# Editing a nanobody against a dinitrogenase iron-molybdenum cofactor biosynthesis domain

A small protein whose helices, strands and loops mix hydrophobic and charged side chains poses a problem of balance. A binder must bury enough nonpolar surface to hold on, without stranding the polar groups it covers along the way. The target here was a dinitrogenase iron-molybdenum cofactor biosynthesis domain-containing protein from Thermodesulfobacteriota.

Target sequence: MKIAVPIEGEMIAEHFGHAPQFAIYTVEGDTLKKELLVPPPHEPGVIPQWLSSLGVDCILCGMLGHRAVAFFEEFGIKIVSGVPPMPADEAVAQFLAGTLRVTPRFCGGGHGHGCGGHGHRL

Starting nanobody: QVQLVETGGGLVQAGGSLRLSCAASGSISSITTLGWFRQAPGKEREFVATIIRALGKTYYADSVKGRFTISRDNGKNMVYLQMHSLKPEDTAIYYCAAERVRPGSALEIIYYWGQGTQVTVSS

Co-folded model of the target and the binder:
């Protein structure tokens, strides 16, 4: 499984199209590999196509516009949007644990903040 | 197919200790977490502890934090739950759980369960 995260330094970038780098996490059994890559220019469909060519299965990101959603869906890349400002490594850890929350834990879901709460795994 | 086999359940006095073991086998390469859930009589199955295979990072329910420790044996697909300071409220069937997290429009989580092992804590 390959997970893409747009980043600024260690943190998730709020907008994938302006991120200076992407972190690509490859999860295989007991191993995790992390690669830092510089994305191509932000033009319609370019970044989603690039991530598809890398074999990316999903993207973890903050905000995502409707046009970008359509491109990711076309390339079969799953979307986890509304991730709050946090370190990318921590977001991936919570995703793998199935505890990553975008609304109940940080208040206001699609507005960037949700209230605390339990995932279905707690 | 994933198979999970628990051992180590039994009867223990309050304040006592037990160690549960779980052996995972089958198609485990895609499993993201190994962990423990429990179900007390008349209650819903509840989360106890989990460990992320690729990271070794652990998470605990608040009710067991500081008393229970989850660990795993690298390369042997074994997960353990060391339980200390056991209380009558810890009485339950304990299930080993394996999880595969798949990306989707929402998180797609597939659970695999063991048969469970009874833990009984007498007062």
């Amino acid at each position: 499984m390959k997970i893409a995260v747009p980043i600024e330094g260690e943190m998730i970038a709020e907008h994938f199209g302006h991120a200076p780098q992407f972190a690509i996490y490859t999860v295989e059994g007991d191993t995790l590999k992390k690669e830092l890559l510089v994305p191509p220019p932000h033009e319609p469909g370019v970044i989603p196509q690039w991530l598809s060519s890398l074999g990316v299965d999903c993207i973890l990101c903050g905000m995502l516009g409707h046009r970008a959603v359509a491109f990711f869906e076309e390339f079969g890349i799953k979307i986890v949007s509304g991730v709050p400002p946090m370190p990318a490594d921590e977001a991936v850890a919570q995703f793998l644990a199935g505890t990553l929350r975008v609304t109940p834990r940080f208040c206001g879901g699609g507005h960037g903040h949700g209230c605390g709460g339990h995932g279905h795994r707690l | 197919q994933v198979q999970l086999v628990e051992t180590g359940g039994g009867l223990v006095q309050a304040g006592g200790s037990l160690r549960l073991s779980c052996a995972a086998s089958g198609s485990i390469s895609s499993i993201t977490t190994l962990g423990w859930f429990r179900q007390a009589p008349g209650k819903e199955r509840e989360f106890v502890a989990t460990i992320i295979r690729a990271l070794g990072k652990t998470y605990y329910a608040d009710s067991v934090k500081g008393r229970f420790t989850i660990s795993r044996d690298n390369g042997k697909n074994m997960v353990y739950l060391q339980m200390h300071s056991l209380k009558p409220e810890d009485t339950a069937i304990y299930y080993c759980a394996a999880e595969r997290v798949r990306p989707g429009s929402a998180l797609e989580i597939i659970y695999y369960w063991g048969q469970g092992t009874q833990v009984t804590v007498s007062s």

All structures and effects were computed, and none was measured by experiment. Residues are numbered sequentially along each chain, without an antibody numbering scheme. Edited residues belong to the nanobody, and the residues they contact belong to the target. Each mutant was built on and compared with the baseline, the best design up to that point.

## L107I and I109V

Both edits lay in CDR3. The starting nanobody had no reliable pose, so neither old residue had assignable contacts.

The modelled interface improved, and this mutant became the baseline. I107 packed against target V80, F95 and L100, and V109 against G98. The β-branched side chains may have helped settle the loop on this hydrophobic patch, though their contributions were not separated.

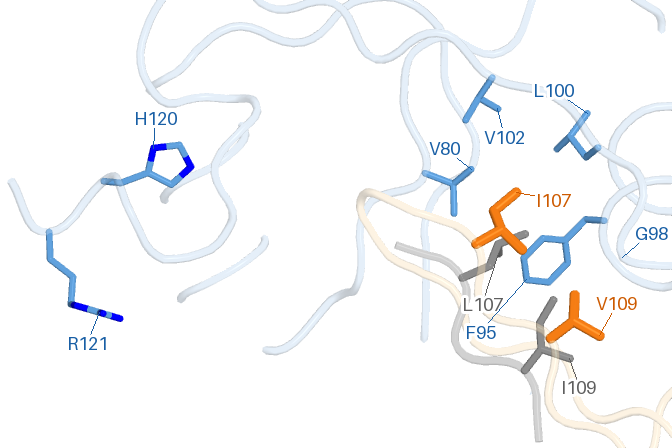
L107I and I109V near target V80, F95, G98 and L100, with old side chains gray, new ones orange and target residues blue. In every panel, a dashed line is a polar contact in that particular model; the text follows the consensus of the predictions, so the two can differ.

## E99Q and P103T

In CDR3, E99 had hydrogen-bonded to the backbone of target G98, and P103 had rested on C58, K78 and F95.

The pair was predicted to be severely damaging, leaving no dependable pose. Threonine may have been too polar or too flexible to replace proline, but the lost charge at 99 could also have mattered.

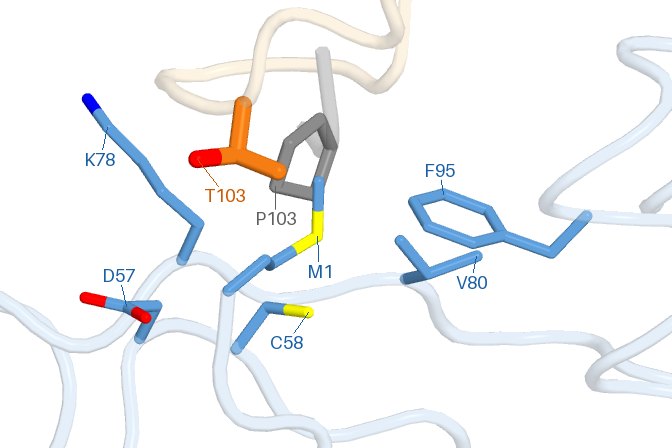
P103T, overlaid on the baseline pose, near target C58, K78 and F95.

## I52V, L55F and A106E

In CDR2, I52 had contacted target A93, L96 and A97, and L55 only A93. A106 in CDR3 had no stable partner.

Predicted affinity increased, and all three edits were kept. F55 reached target Y25, L32, D89, V92, A93 and L96, while V52 retained L96 and A97 and E106 remained unpaired. Nanobody A54 also gained contact with target V27. The aromatic ring, spanning helix and strand, was the likeliest contributor.

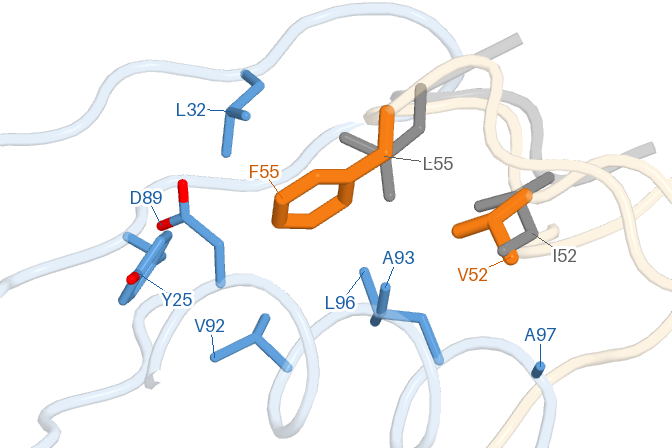
L55F and I52V among target Y25, L32, V92, A93, L96 and A97.

## K57F and Y59R

These CDR2 residues had shared target E90, K57 through a salt bridge and Y59 through a hydrogen bond. Y59 had also leaned on A97.

The modelled interface deteriorated sharply, and the pose became uncertain. Arginine could in principle pair with glutamate, but perhaps could not make up for both the lysine and the tyrosine's flat ring.

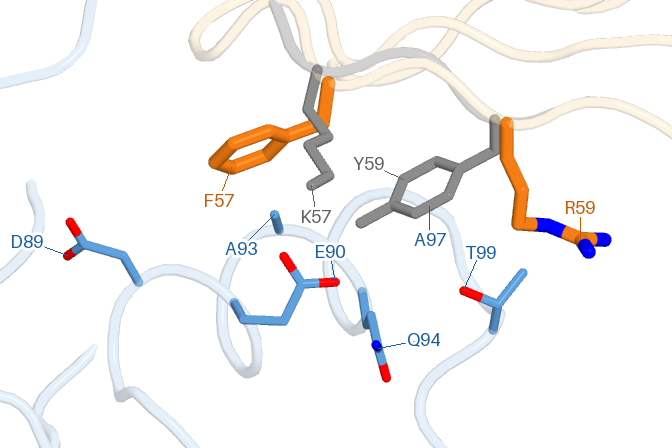
K57F and Y59R, overlaid on the baseline pose, near target E90, A93 and A97.

## V52G and A54Y

V52 had covered target L96 and A97, and A54 had touched V27.

These CDR2 edits were expected to hurt badly, and no convincing pose emerged. Glycine removed a nonpolar side chain, while tyrosine may have crowded the neighboring target strand and loop.

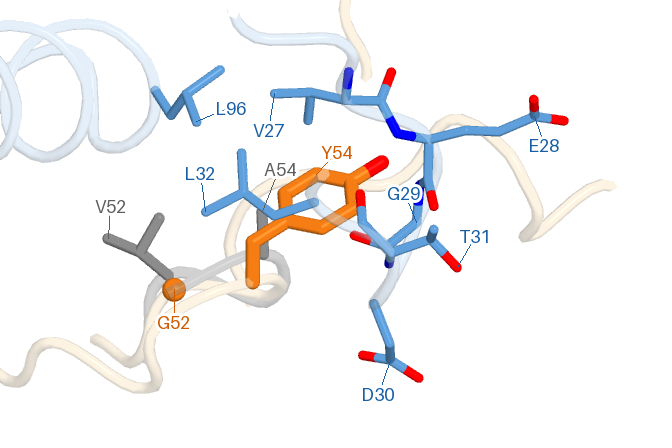
V52G and A54Y, overlaid on the baseline pose, near target V27, G29 and L96.

## V52F and R53H

V52 again started from its contacts with target L96 and A97. R53 had lain against G29 and D30, forming a salt bridge with the latter.

Predicted affinity fell steeply, with no trustworthy pose. Phenylalanine may have overfilled a space suited to valine or isoleucine, and the shorter, mostly neutral histidine would replace the salt bridge poorly.

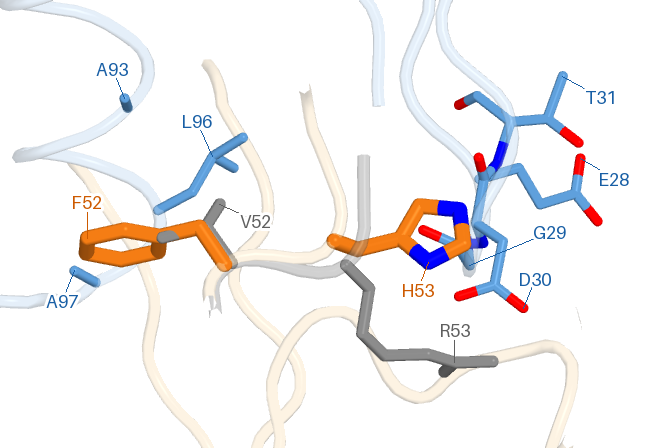
V52F and R53H, overlaid on the baseline pose, near target D30, L96 and A97.

## R102Y and G104D

In CDR3, R102 had grazed target F95, and G104 had grazed I79 and V80.

The mutant was predicted to be strongly damaging. Y102 found no lasting partner, and D104 only brushed I79. Such small contact changes did not explain the loss.

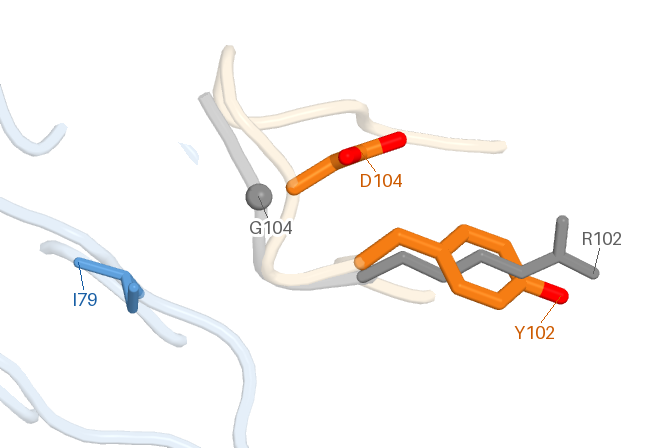
R102Y and G104D with target I79.

## V101I and P103F

V101 had packed against target F95 and L96, and P103 against C58, K78 and F95.

The modelled interface improved greatly, making this the new baseline. I101 kept the same partners, while F103 added target M1 and D57. Nanobody G104 gained a backbone hydrogen bond to target K78, and Y59 gained packing on A93 and Q94. Three contacts disappeared: nanobody T32 to the L96 backbone, A54 to V27, and I107 to V80. The larger side chains probably filled the surface around target F95 better and reseated the binder.

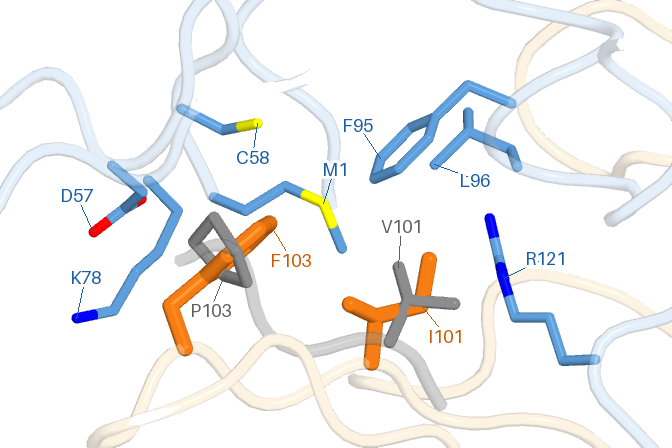
V101I and P103F, with the old binder overlaid on the new pose, near target M1, C58, K78, F95 and L96.

## A54V and S105G

Both old residues had made backbone hydrogen bonds, A54 to target G29 and S105 to K78.

Predicted affinity decreased markedly. V54 packed on target V27, D30, T31 and L32, and G105 kept its hydrogen bond, but nanobody R53 lost its packing on D30. Glycine may have loosened CDR3, or valine may have nudged CDR2.

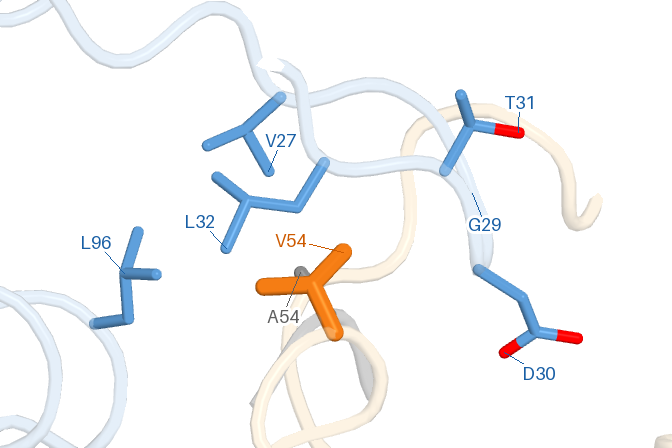
A54V near target V27, D30, T31 and L32.

## A54V, S105G and I107L

The same two edits, at the residues bonded to target G29 and K78, were joined by a reversion of I107, which had packed on K78 and F95.

This combination was also expected to hurt greatly. This time the pose itself became unreliable, suggesting that isoleucine supported CDR3 better than leucine.

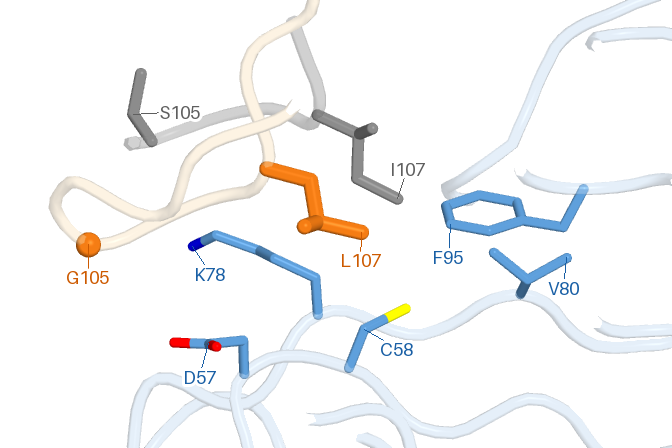
S105G and I107L, overlaid on the baseline pose, near target K78, V80 and F95.

## F103L, I107L and V109Q

F103 had spanned target M1, D57, C58, K78 and F95, and I107 had shared the last two. V109 no longer had a stable contact.

The modelled interface deteriorated substantially. L103 held only M1 and D57, L107 kept both partners, and Q109 skimmed G98. Despite some gains elsewhere, nanobody R53 and R72 lost their salt bridges to target D30, and Y59 left A93. Losing the ring at 103 plausibly shifted the whole binder.

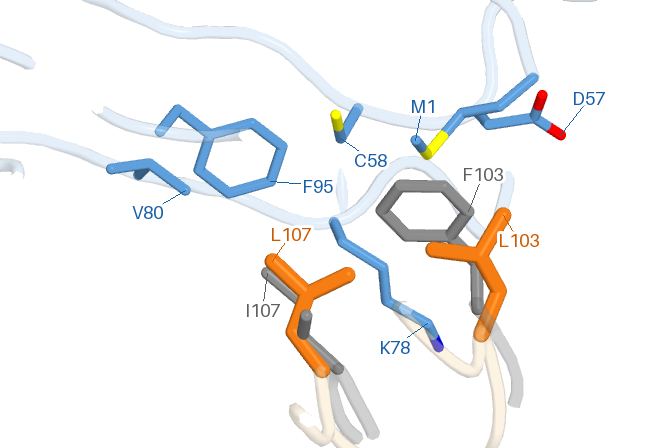
F103L and I107L near target M1, D57, C58, K78 and F95.

## T33S, A54V and E99L

T33 in CDR1 had lightly touched target L96 and A97, A54 had bonded to the G29 backbone, and E99 had formed a salt bridge with R121.

The edits were predicted to be tolerated, and the baseline stood. S33 hydrogen-bonded to the L96 backbone, V54 again packed on V27 and D30 through L32, and L99 met A97. New contacts may have offset the lost salt bridge. The result also made S105G the likelier liability in the earlier A54V mutants.

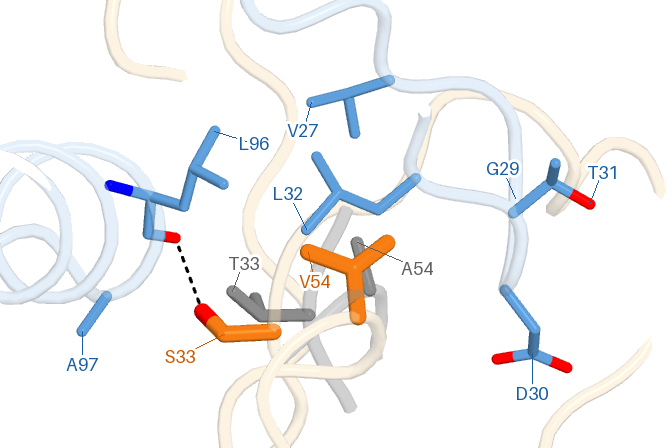
T33S and A54V near target V27, D30, L32 and L96.

## K57S and R100E

K57 had paired with target E90, whereas R100 in CDR3 had no regular contact.

Predicted affinity was essentially unchanged, so neither edit was kept. S57 just reached A93, and E100 stayed free. The salt bridge appeared dispensable, which pointed to the added phenylalanine or Y59R in the earlier K57F mutant.

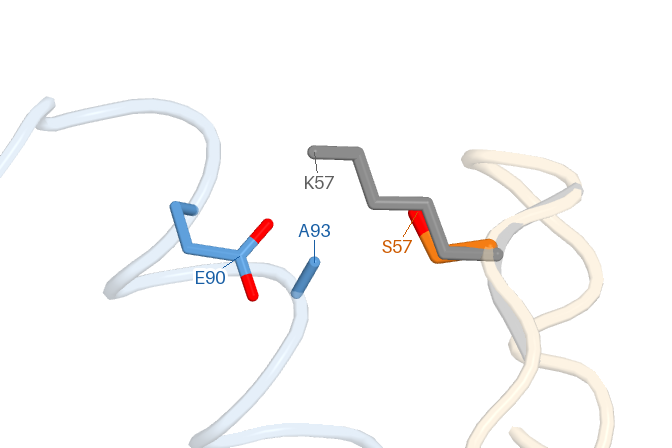
K57S near target E90 and A93.

## Y59R, E99R and G104S

Y59 had hydrogen-bonded to target E90 and packed on A93, Q94 and A97. E99 had paired with R121, and the G104 backbone with K78.

The set was predicted to be highly damaging and gave no credible pose. Tyrosine's fit along the helix was again sacrificed, and arginine at 99 may have repelled target R121.

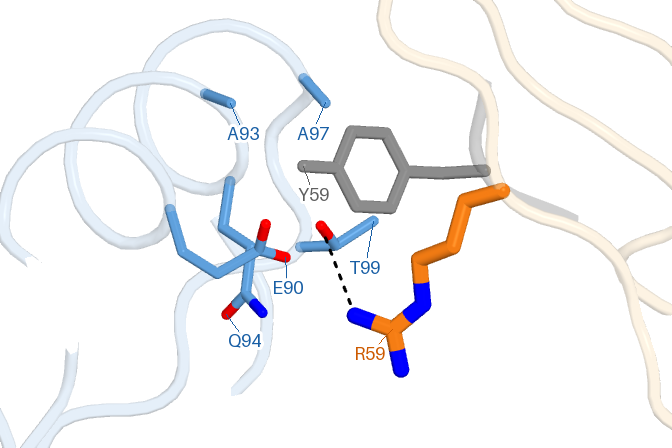
Y59R near target E90, A93, Q94 and A97.

## G104E and Y111F

G104 had bonded through its backbone to target K78, and Y111, at the end of CDR3, had brushed R121.

The modelled interface held about level, and the baseline remained. E104 preserved the backbone bond, while F111 made no persistent contact. Glycine was therefore apparently not required at 104.

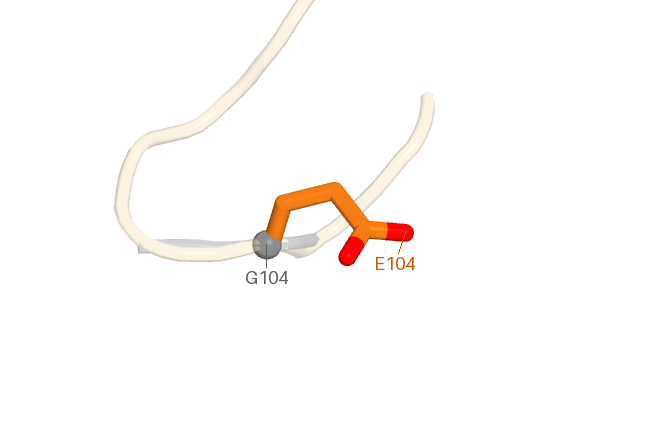
G104E, with no target residue close enough to be drawn.

## I31R and S105F

I31 in CDR1 had made marginal contact with target G29, and S105 had its backbone bond to K78.

Predicted affinity dropped heavily, and no pose could be assigned with confidence. Phenylalanine may have disturbed the CDR3 backbone, although the new arginine could also have been responsible.

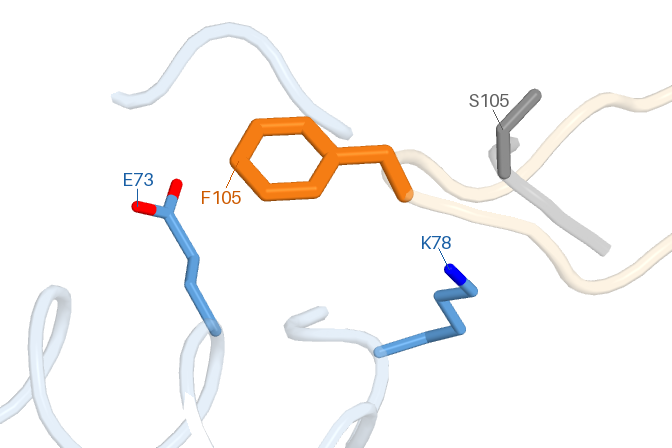
S105F near target E73 and K78.

## T33A, K57S and S105R

T33 had skimmed target L96 and A97, K57 had paired with E90, and S105 had bonded to K78.

The modelled interface deteriorated severely, losing its defined pose. K57S had been tolerated before, so suspicion fell on removing the hydroxyl at 33 or placing arginine beside target K78.

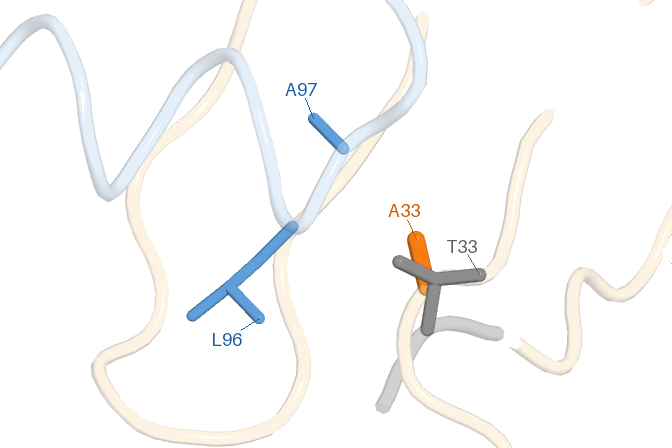
T33A near target L96 and A97.

## The resulting design and what the target favors

The best design was the V101I and P103F mutant, which also carried L107I, I109V, I52V, L55F and A106E. Its interface was confidently modelled and predicted to be far better than the start.

Final nanobody: QVQLVETGGGLVQAGGSLRLSCAASGSISSITTLGWFRQAPGKEREFVATIVRAFGKTYYADSVKGRFTISRDNGKNMVYLQMHSLKPEDTAIYYCAAERIRFGSEIEVIYYWGQGTQVTVSS

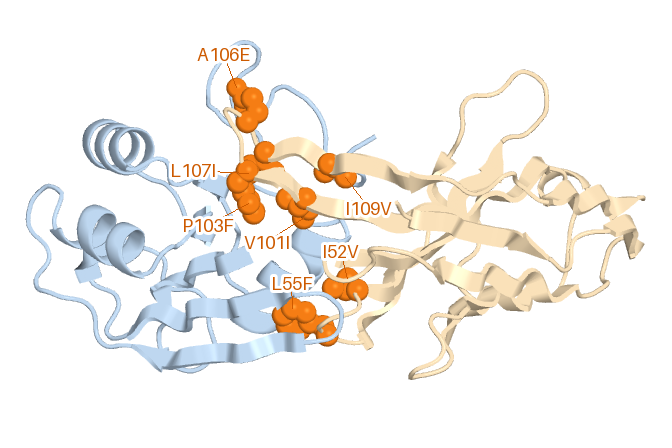
The final complex, with the target pale blue, the nanobody pale orange and side chains that differ from the start as orange spheres.

The predictions favored hydrophobic coverage of the target helix from D89 to A97, with an aromatic ring on either side: nanobody F55 toward target Y25 and L32, and F103 toward M1, C58 and F95. Medium-sized branched side chains at 52, 101 and 107 covered target F95 and L96, while Y59 combined helix packing with a hydrogen bond to E90.

At the edges, the models favored arginines at 53 and 72 against target D30, and backbone hydrogen bonds to G29 and K78. Serine looked preferable at 105, since every mutant that replaced it fared much worse. The nanobody's salt bridges to target E90 and R121 seemed negotiable.

The predictions argued against glycine or an aromatic at 52, a bulky ring at 54, arginine at 59, a smaller or polar residue at 103, and leucine at 107. Each of these was tested alongside other edits, so they remain inferences about individual positions.